An antibody Fv against the Defective in cullin neddylation protein

The chemical problem at this site was to cover exposed hydrophobic side chains while accommodating the acidic and basic residues around them. The target was the Defective in cullin neddylation protein of Torulaspora globosa, possibly a single domain of it. Every structure and binding verdict here was computed, not measured.

Target sequence: MEVTYPEELLALYDRYANKELDRIDIDGLIRLIRDLEYKLEDLVTISLAKIMHCSKLAEGISKDTFLSTWYMQGCSTIAQMRHVLEDLDIRLQTDLDYLAEIYKYAFDLAVDSNTRNLDLDTAIEYWRLFFQPQYSVHVDEKLMSSWLRFLRESGKQNVTRDTWQMLLEFFKRFPSLEAVKENYNEEDAWPYIIDEFYEYLQVESLI

Starting Fv: VH: QVQLQQPGAELVKPGASVKLSCKASGYTFTDYDMHWVKQRPGHGLEWIGEIDPKDGKTNYNEKIQKKATLTADKSSSTAFMQLSSLTSEDSAVYYCARDIRGRVLGVWGAGTTVTVSS VL: DILLTQSPAILSVSPGERVSFSCRASQSVFILLHWYQQRTNGSPRLLIKYASLRLSGIPSRFSGSGSGTDFTLSINSVESEDIANYYCQQDDSKTLTFGSGTKLEIK

The two are predicted to dock like this:
């Protein structure tokens, strides 16, 4: 089955493609994000990577995937693509299940394929993006800063997938220090590092 | 294969102007932005600006006094930087560098040493 | 503009030793930090892009790490050909900024 893509869409591919590889690499993706008038650190750029089926930033996007993705969205211009991202950003703000989907995907996108763990500095940057007040799960600043201080003082260098995923559930359940104090139950099945964080909060008299 | 050719040296008098060239080969000149970087001994690398050879659109480092004007000639695959009102502080090596489409400087010329002396 | 502070200014190590170069940004640059090598009388050469992505043809002894404000370039076993200045560079969408550099010397 052959599809004739609009010339405008083919021209956009050509603008972002690595000519030697005939695919869009990480350099092309960043150029696209900037032309869409977003920053790499905007959370919706992770949504963009997901709809284009990006498995790893280093591998980029195939020509066929780029063209088919935007053709199916009815997009041939940057302005049209920007409207798609505006809608995805609204979903990040209003749809908790969608935010959770993007959160899980972000780990897979950023994890080192050799170690299967996420570098702590990278995890911290992503947590700051995901848990901002405008999004579906937001976390009180004192709780977030306490979590980050705990991790840095503990000497951890990496974040496991289990910790990553369970942290979202923890913050959904306990978005503030007060909520942790009142409702945390050590009998629940939390990862050990979350129990250690709870003990840290008690020792530091934050709860 | 990808090369950026720059003249080795330019000697100019204070107050004068100089036009530095950067001839590209081994790739499609209009597909990548061209950047210019100044290096004085002891001062490290200082980004001057960039030009898109396709349409001539420029972006300059606003934090430094503007002394540079960037142009590009598609027909000769050559980028140019004109430096005006030269002083001794403009004595430096000036590099052209092609980005890799993400404002990361993947290919560098050998640099032109500009010496401003009376 | 974002300031990049590289430390120390000079690293002196013996051949075969592991060495690490530090670059600290005045505000978060996420992963938009790149590393260059410049040998005496040479042009800068791109080693690492986006904090950790090594360019084709760069020896595997070079690696990069970090995100946000603190970045590290490492050479796990220094060779004599690694004598050079090393610069970090950031891109905040408007201005490219380079760090002041770290000179690597071999004892």
């Amino acid at each position: 089955m052959e599809v004739t893509y609009p010339e405008e869409l083919l021209a956009l591919y050509d603008r972002y493609a690595n000519k030697e590889l005939d695919r869009i690499d990480i350099d092309g993706l960043i150029r696209l994000i900037r032309d869409l008038e977003y920053k790499l650190e905007d959370l919706v750029t992770i949504s963009l990577a997901k709809i284009m089926h990006c498995s790893k930033l280093a591998e980029g996007i195939s020509k066929d995937t780029f063209l088919s993705t935007w053709y199916m969205q009815g997009c041939s211009t940057i302005a049209q693509m920007r409207h798609v991202l505006e809608d995805l950003d609204i979903r990040l703000q209003t749809d908790l299940d969608y935010l959770a989907e993007i959160y899980k995907y972000a780990f897979d996108l950023a994890v080192d394929s050799n170690t299967r763990n996420l570098d702590l500095d990278t995890a911290i940057e992503y947590w700051r993006l995901f848990f901002q007040p405008q999004y579906s799960v937001h976390v009180d600043e004192k709780l977030m800063s306490s979590w980050l201080r705990f991790l840095r003082e503990s000497g951890k260098q990496n974040v496991t997938r289990d910790t990553w995923q369970m942290l979202l559930e923890f913050f959904k359940r306990f978005p503030s220090l007060e909520a942790v104090k009142e409702n945390y139950n050590e009998e629940d099945a939390w990862p050990y590092i979350i129990d250690e964080f709870y003990e840290y909060l008690q020792v530091e008299s934050l709860i | 294969q990808v090369q950026l050719q720059q003249p080795g040296a330019e000697l100019v008098k204070p107050g004068a102007s100089v036009k530095l060239s950067c001839k590209a080969s081994g790739y499609t000149f209009t597909d990548y932005d061209m950047h210019w970087v100044k290096q004085r001994p002891g001062h490290g690398l200082e980004w001057i600006g960039e030009i898109d050879p396709k349409d001539g659109k420029t972006n300059y480092n606003e934090k430094i006094q503007k002394k540079a004007t960037l142009t590009a000639d598609k027909s000769s695959s050559t980028a140019f930087m004109q430096l005006s009102s030269l002083t001794s502080e403009d004595s430096a090596v000036y590099y052209c560098a092609r980005d890799i489409r993400g404002r990361v400087l993947g290919v560098w010329g050998a640099g032109t040493t500009v010496t401003v002396s009376s | 503009d974002i300031l990049l502070t590289q430390s120390p200014a000079i690293l002196s190590v013996s051949p075969g030793e592991r060495v690490s170069f530090s670059c600290r940004a005045s505000q978060s640059v996420f992963i938009l930090l790149h590393w260059y090598q410049q040998r005496t009388n040479g042009s800068p050469r791109l080693l690492i892009k986006y904090a950790s992505l090594r360019l084709s043809g760069i020896p595997s002894r070079f690696s990069g790490s970090g995100s946000g404000t603190d970045f590290t370039l490492s050479i796990n076993s220094v060779e004599s050909e690694d004598i050079a200045n090393y610069y970090c560079q950031q891109d905040d969408s408007k201005t490219l900024t380079f760090g002041s550099g770290t000179k690597l010397e071999i004892k």

Binder residues carry H: (heavy chain) or L: (light chain), and unprefixed residues are the target's. Numbering is sequential along each chain, with no antibody scheme applied.

In the starting model, the light chain covered a hydrophobic patch formed by I26, I30, L40 and Y126. Both chains approached helical D27, while CDR-H3 and CDR-L3 faced the arginines R31 and R34. A script chose the changes and applied them to the incumbent, the best design so far.

1. L:F30Y + L:L53R probably impaired binding severely, by the prediction. L:F30 in CDR-L1 had rested against L40, E125, Y126 and L129, and L:L53 in CDR-L2 against I26. The mutant had no reliable pose. Adding a hydroxyl and a charge at largely nonpolar contacts may have carried a desolvation cost, but the two changes could not be judged separately.

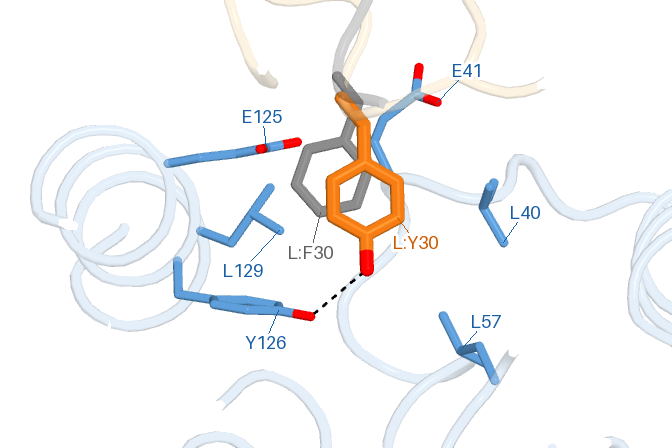
L:F30Y near L40, E125, Y126 and L129, with the old side chain gray, the new one orange and target residues blue. Throughout, dashed lines are the polar contacts of just the one model drawn; the text counts only contacts that most of the models share.

2. Mutant: L:S28T; predicted classification: about affinity-neutral. This CDR-L1 serine hydrogen-bonded to E125, and threonine did likewise, presumably because it retained the hydroxyl. Elsewhere H:D31 gained a salt bridge to K19, and L:S93 lost its hydrogen bond to R34. The starting design remained the incumbent.

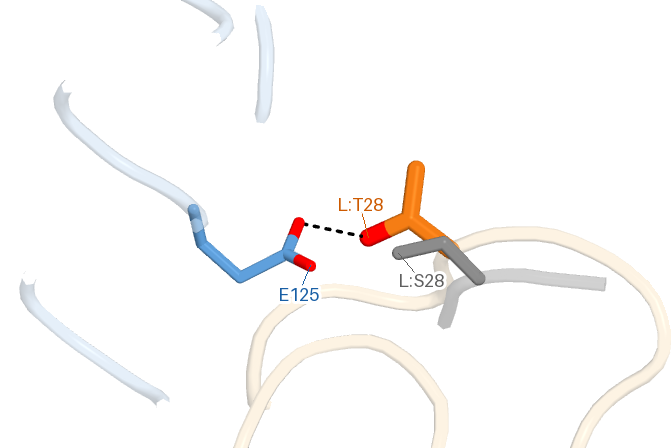
L:S28T beside E125.

3. Applied to the incumbent, L:K49Y + L:D91Q was predicted to disfavor binding strongly. Framework residue L:K49 had formed a salt bridge with D27, and L:D91 in CDR-L3 another with R34. With both charges removed, the Fv could not be placed with confidence. Lost charge pairing was a plausible cause, though neither change was tested alone.

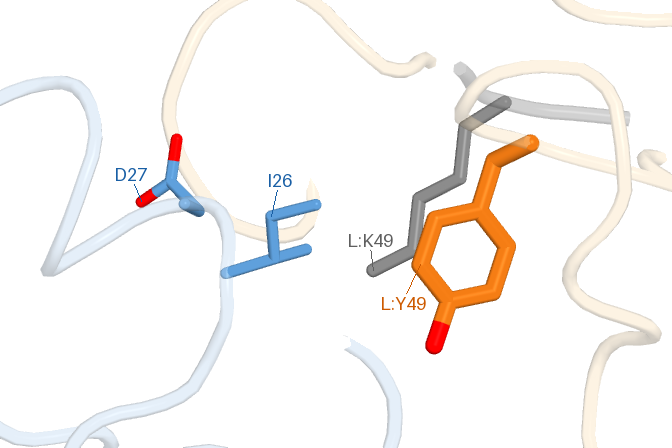
L:K49Y with I26 and D27.

4. I'd call L:F30L roughly neutral for predicted binding. Leucine kept the ring's contacts with L40 and E125 and reached E41, but gave up Y126 and L129. L:I31 also left L40, while H:R101 gained a hydrogen bond to the A17 backbone and H:R103 settled against R34. A hydrophobic side chain apparently sufficed here without being aromatic. The change was not kept.

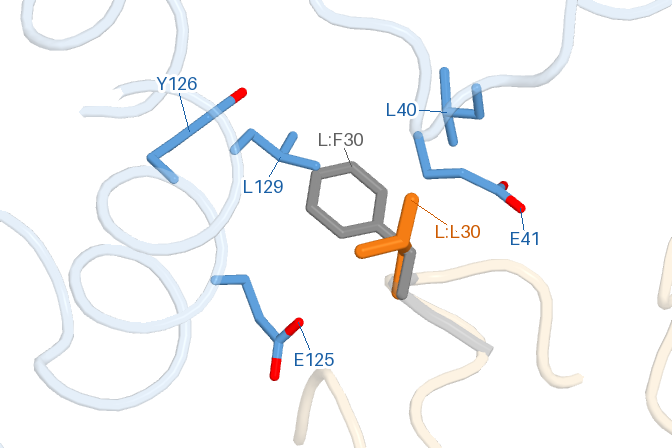
L:F30L among L40, E41, E125, Y126 and L129.

5. L:L32S + L:K49W probably weakened binding a great deal, as modelled. L:L32 in CDR-L1 had lain against L40, and L:K49 had paired with D27. No dependable pose emerged. Serine offered little nonpolar surface, and tryptophan put uncharged bulk where an ion pair had been, so either could have been responsible.

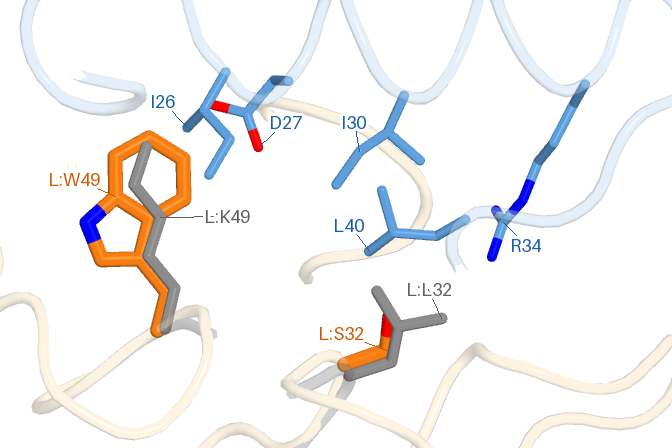
L:L32S + L:K49W laid onto the incumbent's pose, near I26, D27, I30, R34 and L40.

6. Mutant: L:L32F; predicted classification: plainly affinity-reducing. Phenylalanine kept leucine's contact with L40 and added I30. Around R34, the L:S93 hydrogen bond disappeared and L:D91 gained a backbone hydrogen bond. These contacts did not explain the decline, although a rigid ring may have fitted the space less well than leucine.

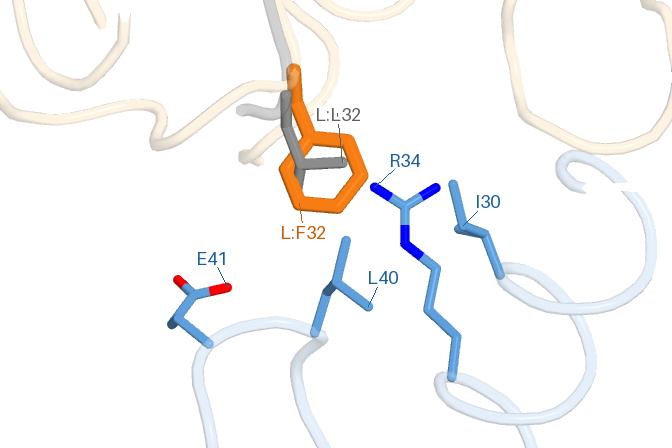
L:L32F with I30, R34, L40 and E41.

7. Applied to the incumbent, H:R101D disfavored computed binding. The CDR-H3 arginine had hydrogen-bonded to the R15 backbone despite lying near the like charge of R31. Aspartate formed a salt bridge with R31 and lay against it and D27, but the backbone bond was gone, and H:I100 lost contact with D27. I inferred that arginine's reach to the backbone was worth more than relieving the repulsion.

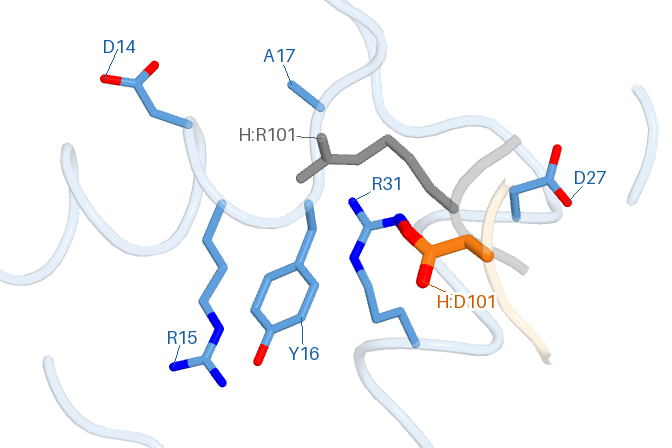
H:R101D near R15, A17, D27 and R31.

8. I'd call L:F30K a heavy loser for predicted binding. Lysine replaced the ring that had covered L40, E125, Y126 and L129, and no credible pose remained. Although acidic E125 was close by, the tolerance for leucine in mutant 4 suggested that this position chiefly needed nonpolar surface.

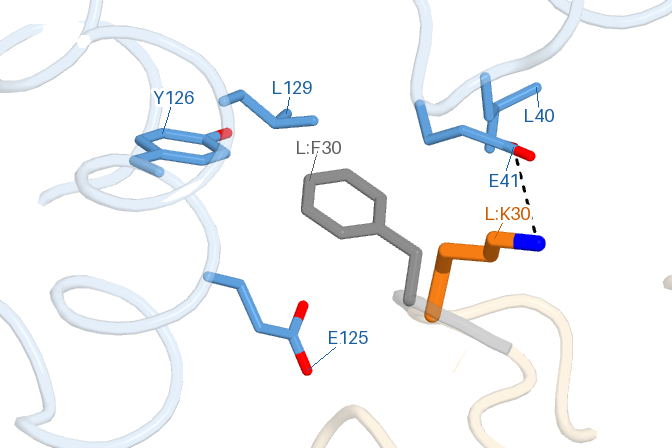
L:F30K with L40, E41, E125, Y126 and L129.

9. H:I100R + H:G102K probably impaired binding badly, according to the model. In CDR-H3, H:I100 had leaned on D27, while H:G102 only grazed D27 and R34. The mutant's placement was too uncertain to assign contacts. The changes made positions 100 to 103 entirely basic near R31 and R34, so repulsion or crowding seemed likely, with neither change singled out.

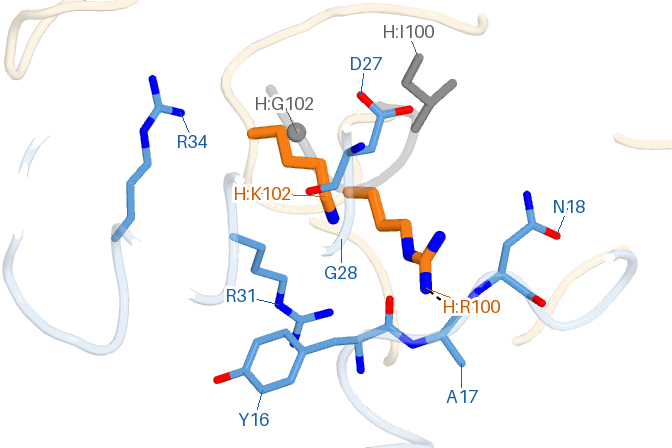
H:I100R + H:G102K near D27, R31 and R34.

10. Mutant: L:L32W; predicted classification: strongly affinity-reducing. Leucine had sat against L40, whereas tryptophan left the Fv without a trustworthy pose. Taken with mutant 6, this suggested limited room, with the larger ring costing more.

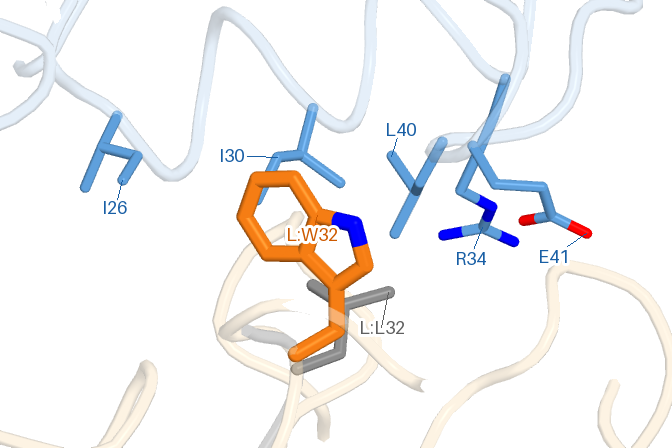
L:L32W with I26, I30, R34, L40 and E41.

11. Applied to the incumbent, H:G102P + L:Y50P was expected to disfavor binding sharply. H:G102 had made little contact, but L:Y50 in CDR-L2 had covered I26, D27 and I30 and hydrogen-bonded to D27. The model found no convincing pose. Losing the tyrosine could account for that, as could proline's restriction of either loop backbone.

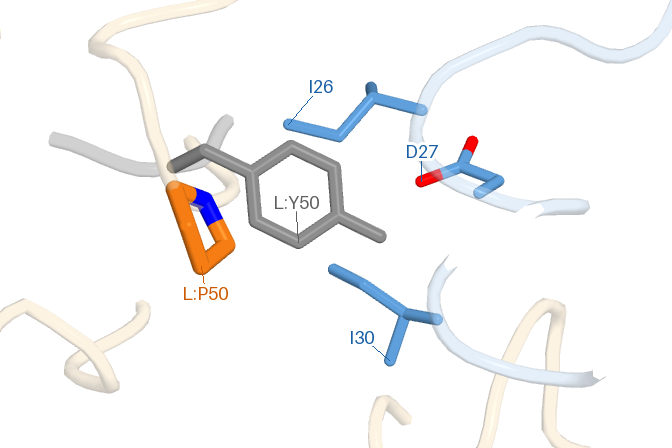
L:Y50P with I26, D27 and I30.

12. I'd call L:K94E a big winner for predicted binding. This CDR-L3 lysine had made no consistent target contact. Glutamate formed a salt bridge with R34, while L:D91 and L:S93 lost their bonds to that arginine. On the heavy chain, H:D33 and H:D52 paired with R31, and H:D31 with K19. Reversing a positive charge near the target's arginines probably improved complementarity and let the whole Fv settle differently. This mutant became the incumbent.

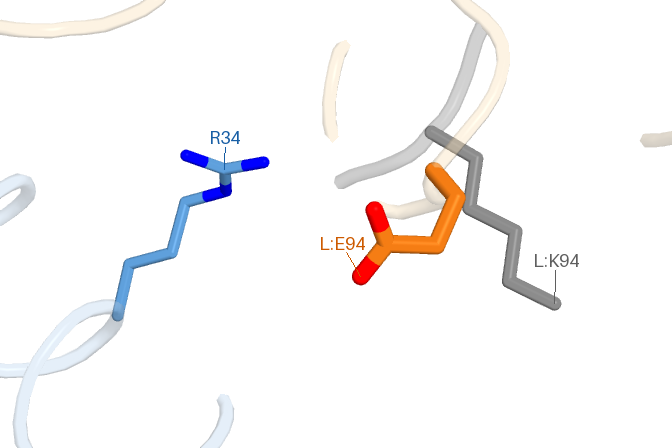
L:K94E beside R34.

13. H:I100T + L:L55V probably improved binding, by a plain margin in the prediction. Threonine kept isoleucine's contact with D27 and added a hydrogen bond to it. Neither leucine nor valine at CDR-L2 position 55 touched the target consistently, and H:D52 lost its salt bridge to R31. A hydroxyl beside a carboxylate made chemical sense, but no mutant isolated its contribution. Both changes joined L:K94E in the new incumbent.

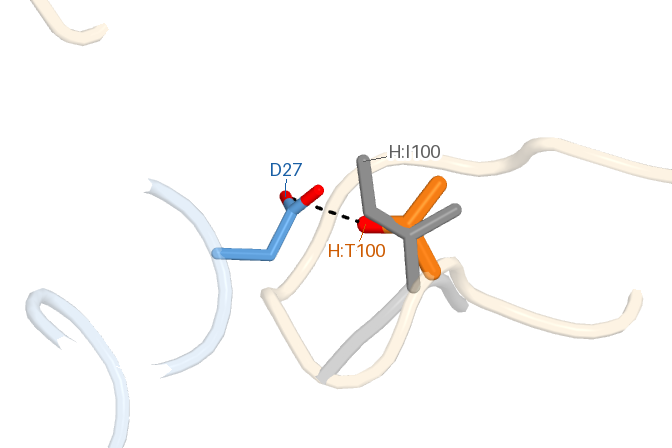
H:I100T beside D27.

14. Mutant: H:R101N + H:R103N; predicted classification: plainly affinity-reducing. In the incumbent, H:R101 hydrogen-bonded to the backbone of D14, R15 and A17, and H:R103 lay against R34, both despite nearby positive charges. H:N101 instead contacted D27 and hydrogen-bonded to R31, while H:N103 scarcely reached R34. A salt bridge from L:D92 to K39 also went. The result echoed mutant 7 in suggesting that the backbone bonds mattered, though either change could have contributed.

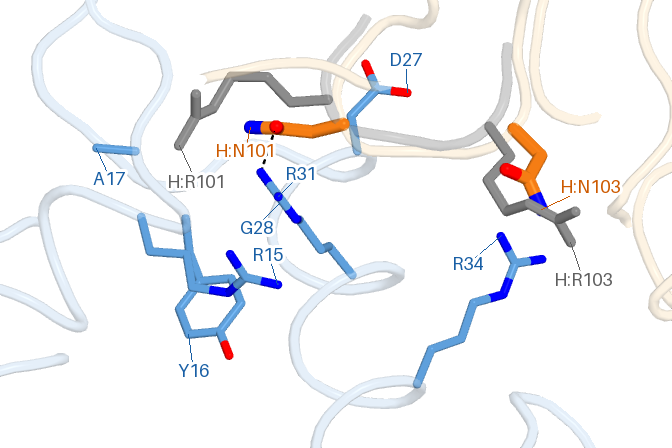
H:R101N + H:R103N near R15, A17, D27, R31 and R34.

15. Applied to the incumbent, L:L32Y was predicted to disfavor binding greatly. Leucine by now touched both I30 and L40. Tyrosine kept both, reached K39 and hydrogen-bonded to the L40 backbone, so the contacts alone did not account for the result. It was nevertheless consistent with a poor fit for aromatic rings here, as with phenylalanine and tryptophan.

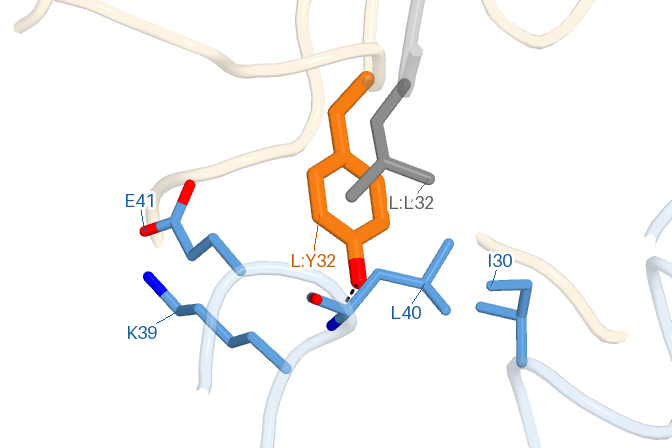
L:L32Y with I30, K39, L40 and E41.

16. I'd call H:T100K + L:D91P a loser for modelled binding, by a wide margin. Lysine still touched D27 but lost threonine's hydrogen bond and formed no salt bridge. L:D91 had only brushed R34, and proline made no lasting contact. L:Y50 lost its packing against D27 and L:D92 its pairing with K39, although L:S67 gained a hydrogen bond to the T122 backbone. The longer side chain or a distorted CDR-L3 may have shifted the interface.

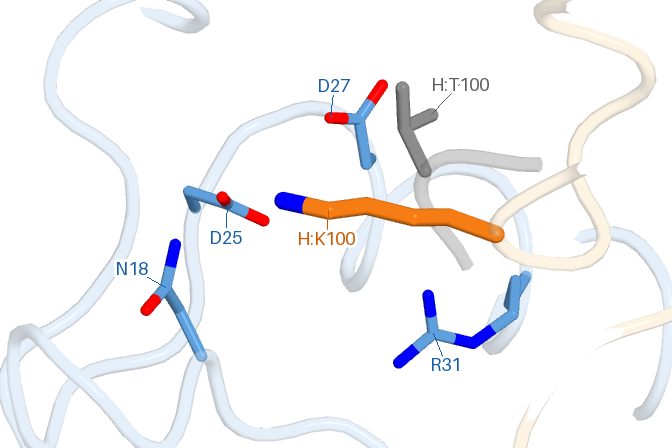
H:T100K near N18, D25, D27 and R31.

17. L:S28R + L:Y50M probably impaired binding severely, by the computation. Arginine exchanged serine's hydrogen bond to E125 for a salt bridge, but also lay against the like-charged R128. Methionine retained only I30 of tyrosine's contacts, losing I26 and D27, and L:L53 left A58. New heavy-chain salt bridges to R15, R31 and R34 did not compensate. I suspected the missing tyrosine, but the changes were not separated.

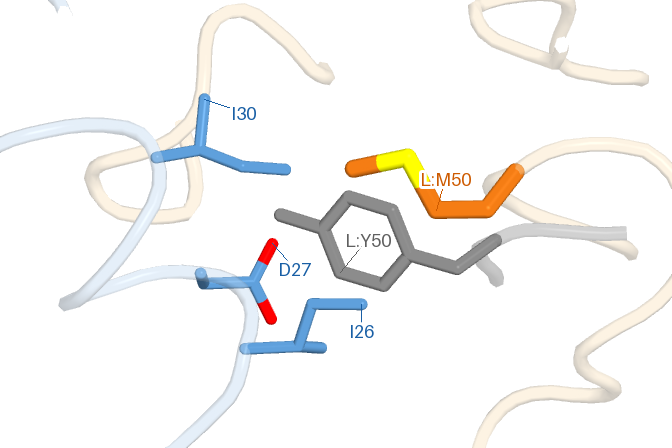
L:Y50M with I26, D27 and I30.

The best design overall was mutant 13, carrying H:I100T + L:L55V + L:K94E. It had a confidently modelled interface and was predicted to bind far better than the starting Fv.

Final Fv: VH: QVQLQQPGAELVKPGASVKLSCKASGYTFTDYDMHWVKQRPGHGLEWIGEIDPKDGKTNYNEKIQKKATLTADKSSSTAFMQLSSLTSEDSAVYYCARDTRGRVLGVWGAGTTVTVSS VL: DILLTQSPAILSVSPGERVSFSCRASQSVFILLHWYQQRTNGSPRLLIKYASLRVSGIPSRFSGSGSGTDFTLSINSVESEDIANYYCQQDDSETLTFGSGTKLEIK

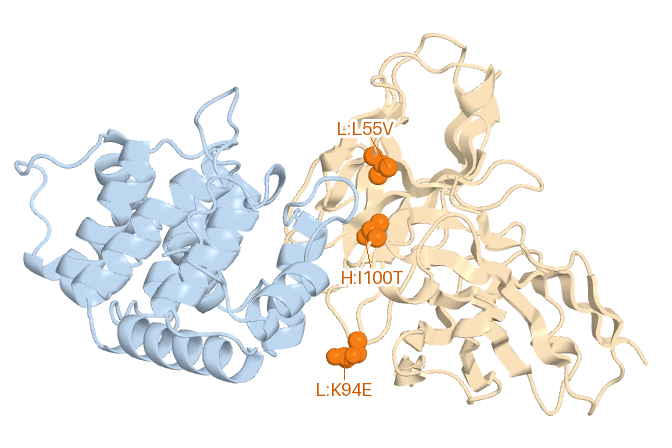
The final complex, with the target pale blue, the binder pale orange and side chains that differ from the start as orange spheres.

For this target, the predictions favored nonpolar cover of the hydrophobic patch, with well-placed polar partners around it. They preferred phenylalanine or leucine at L:30 against L40, and leucine at L:32 against I30 and L40. The best model surrounded D27 with L:K49, L:Y50 and H:T100, while L:Y50 and L:L53 also covered I26. Those positions were changed only in pairs, so their individual importance remained an inference.

The clearest predicted gain came from glutamate at L:94 facing R34. Arginine at H:101 was favored, apparently for its reach to the backbone around R15, and either serine or threonine at L:28 served E125. The predictions argued against lysine at L:30, aromatic rings at L:32 and short polar replacements for H:R101. Paired changes that introduced proline or crowded CDR-H3 with positive charge also fared poorly, and an added salt bridge or hydrogen bond did not by itself signal better predicted binding.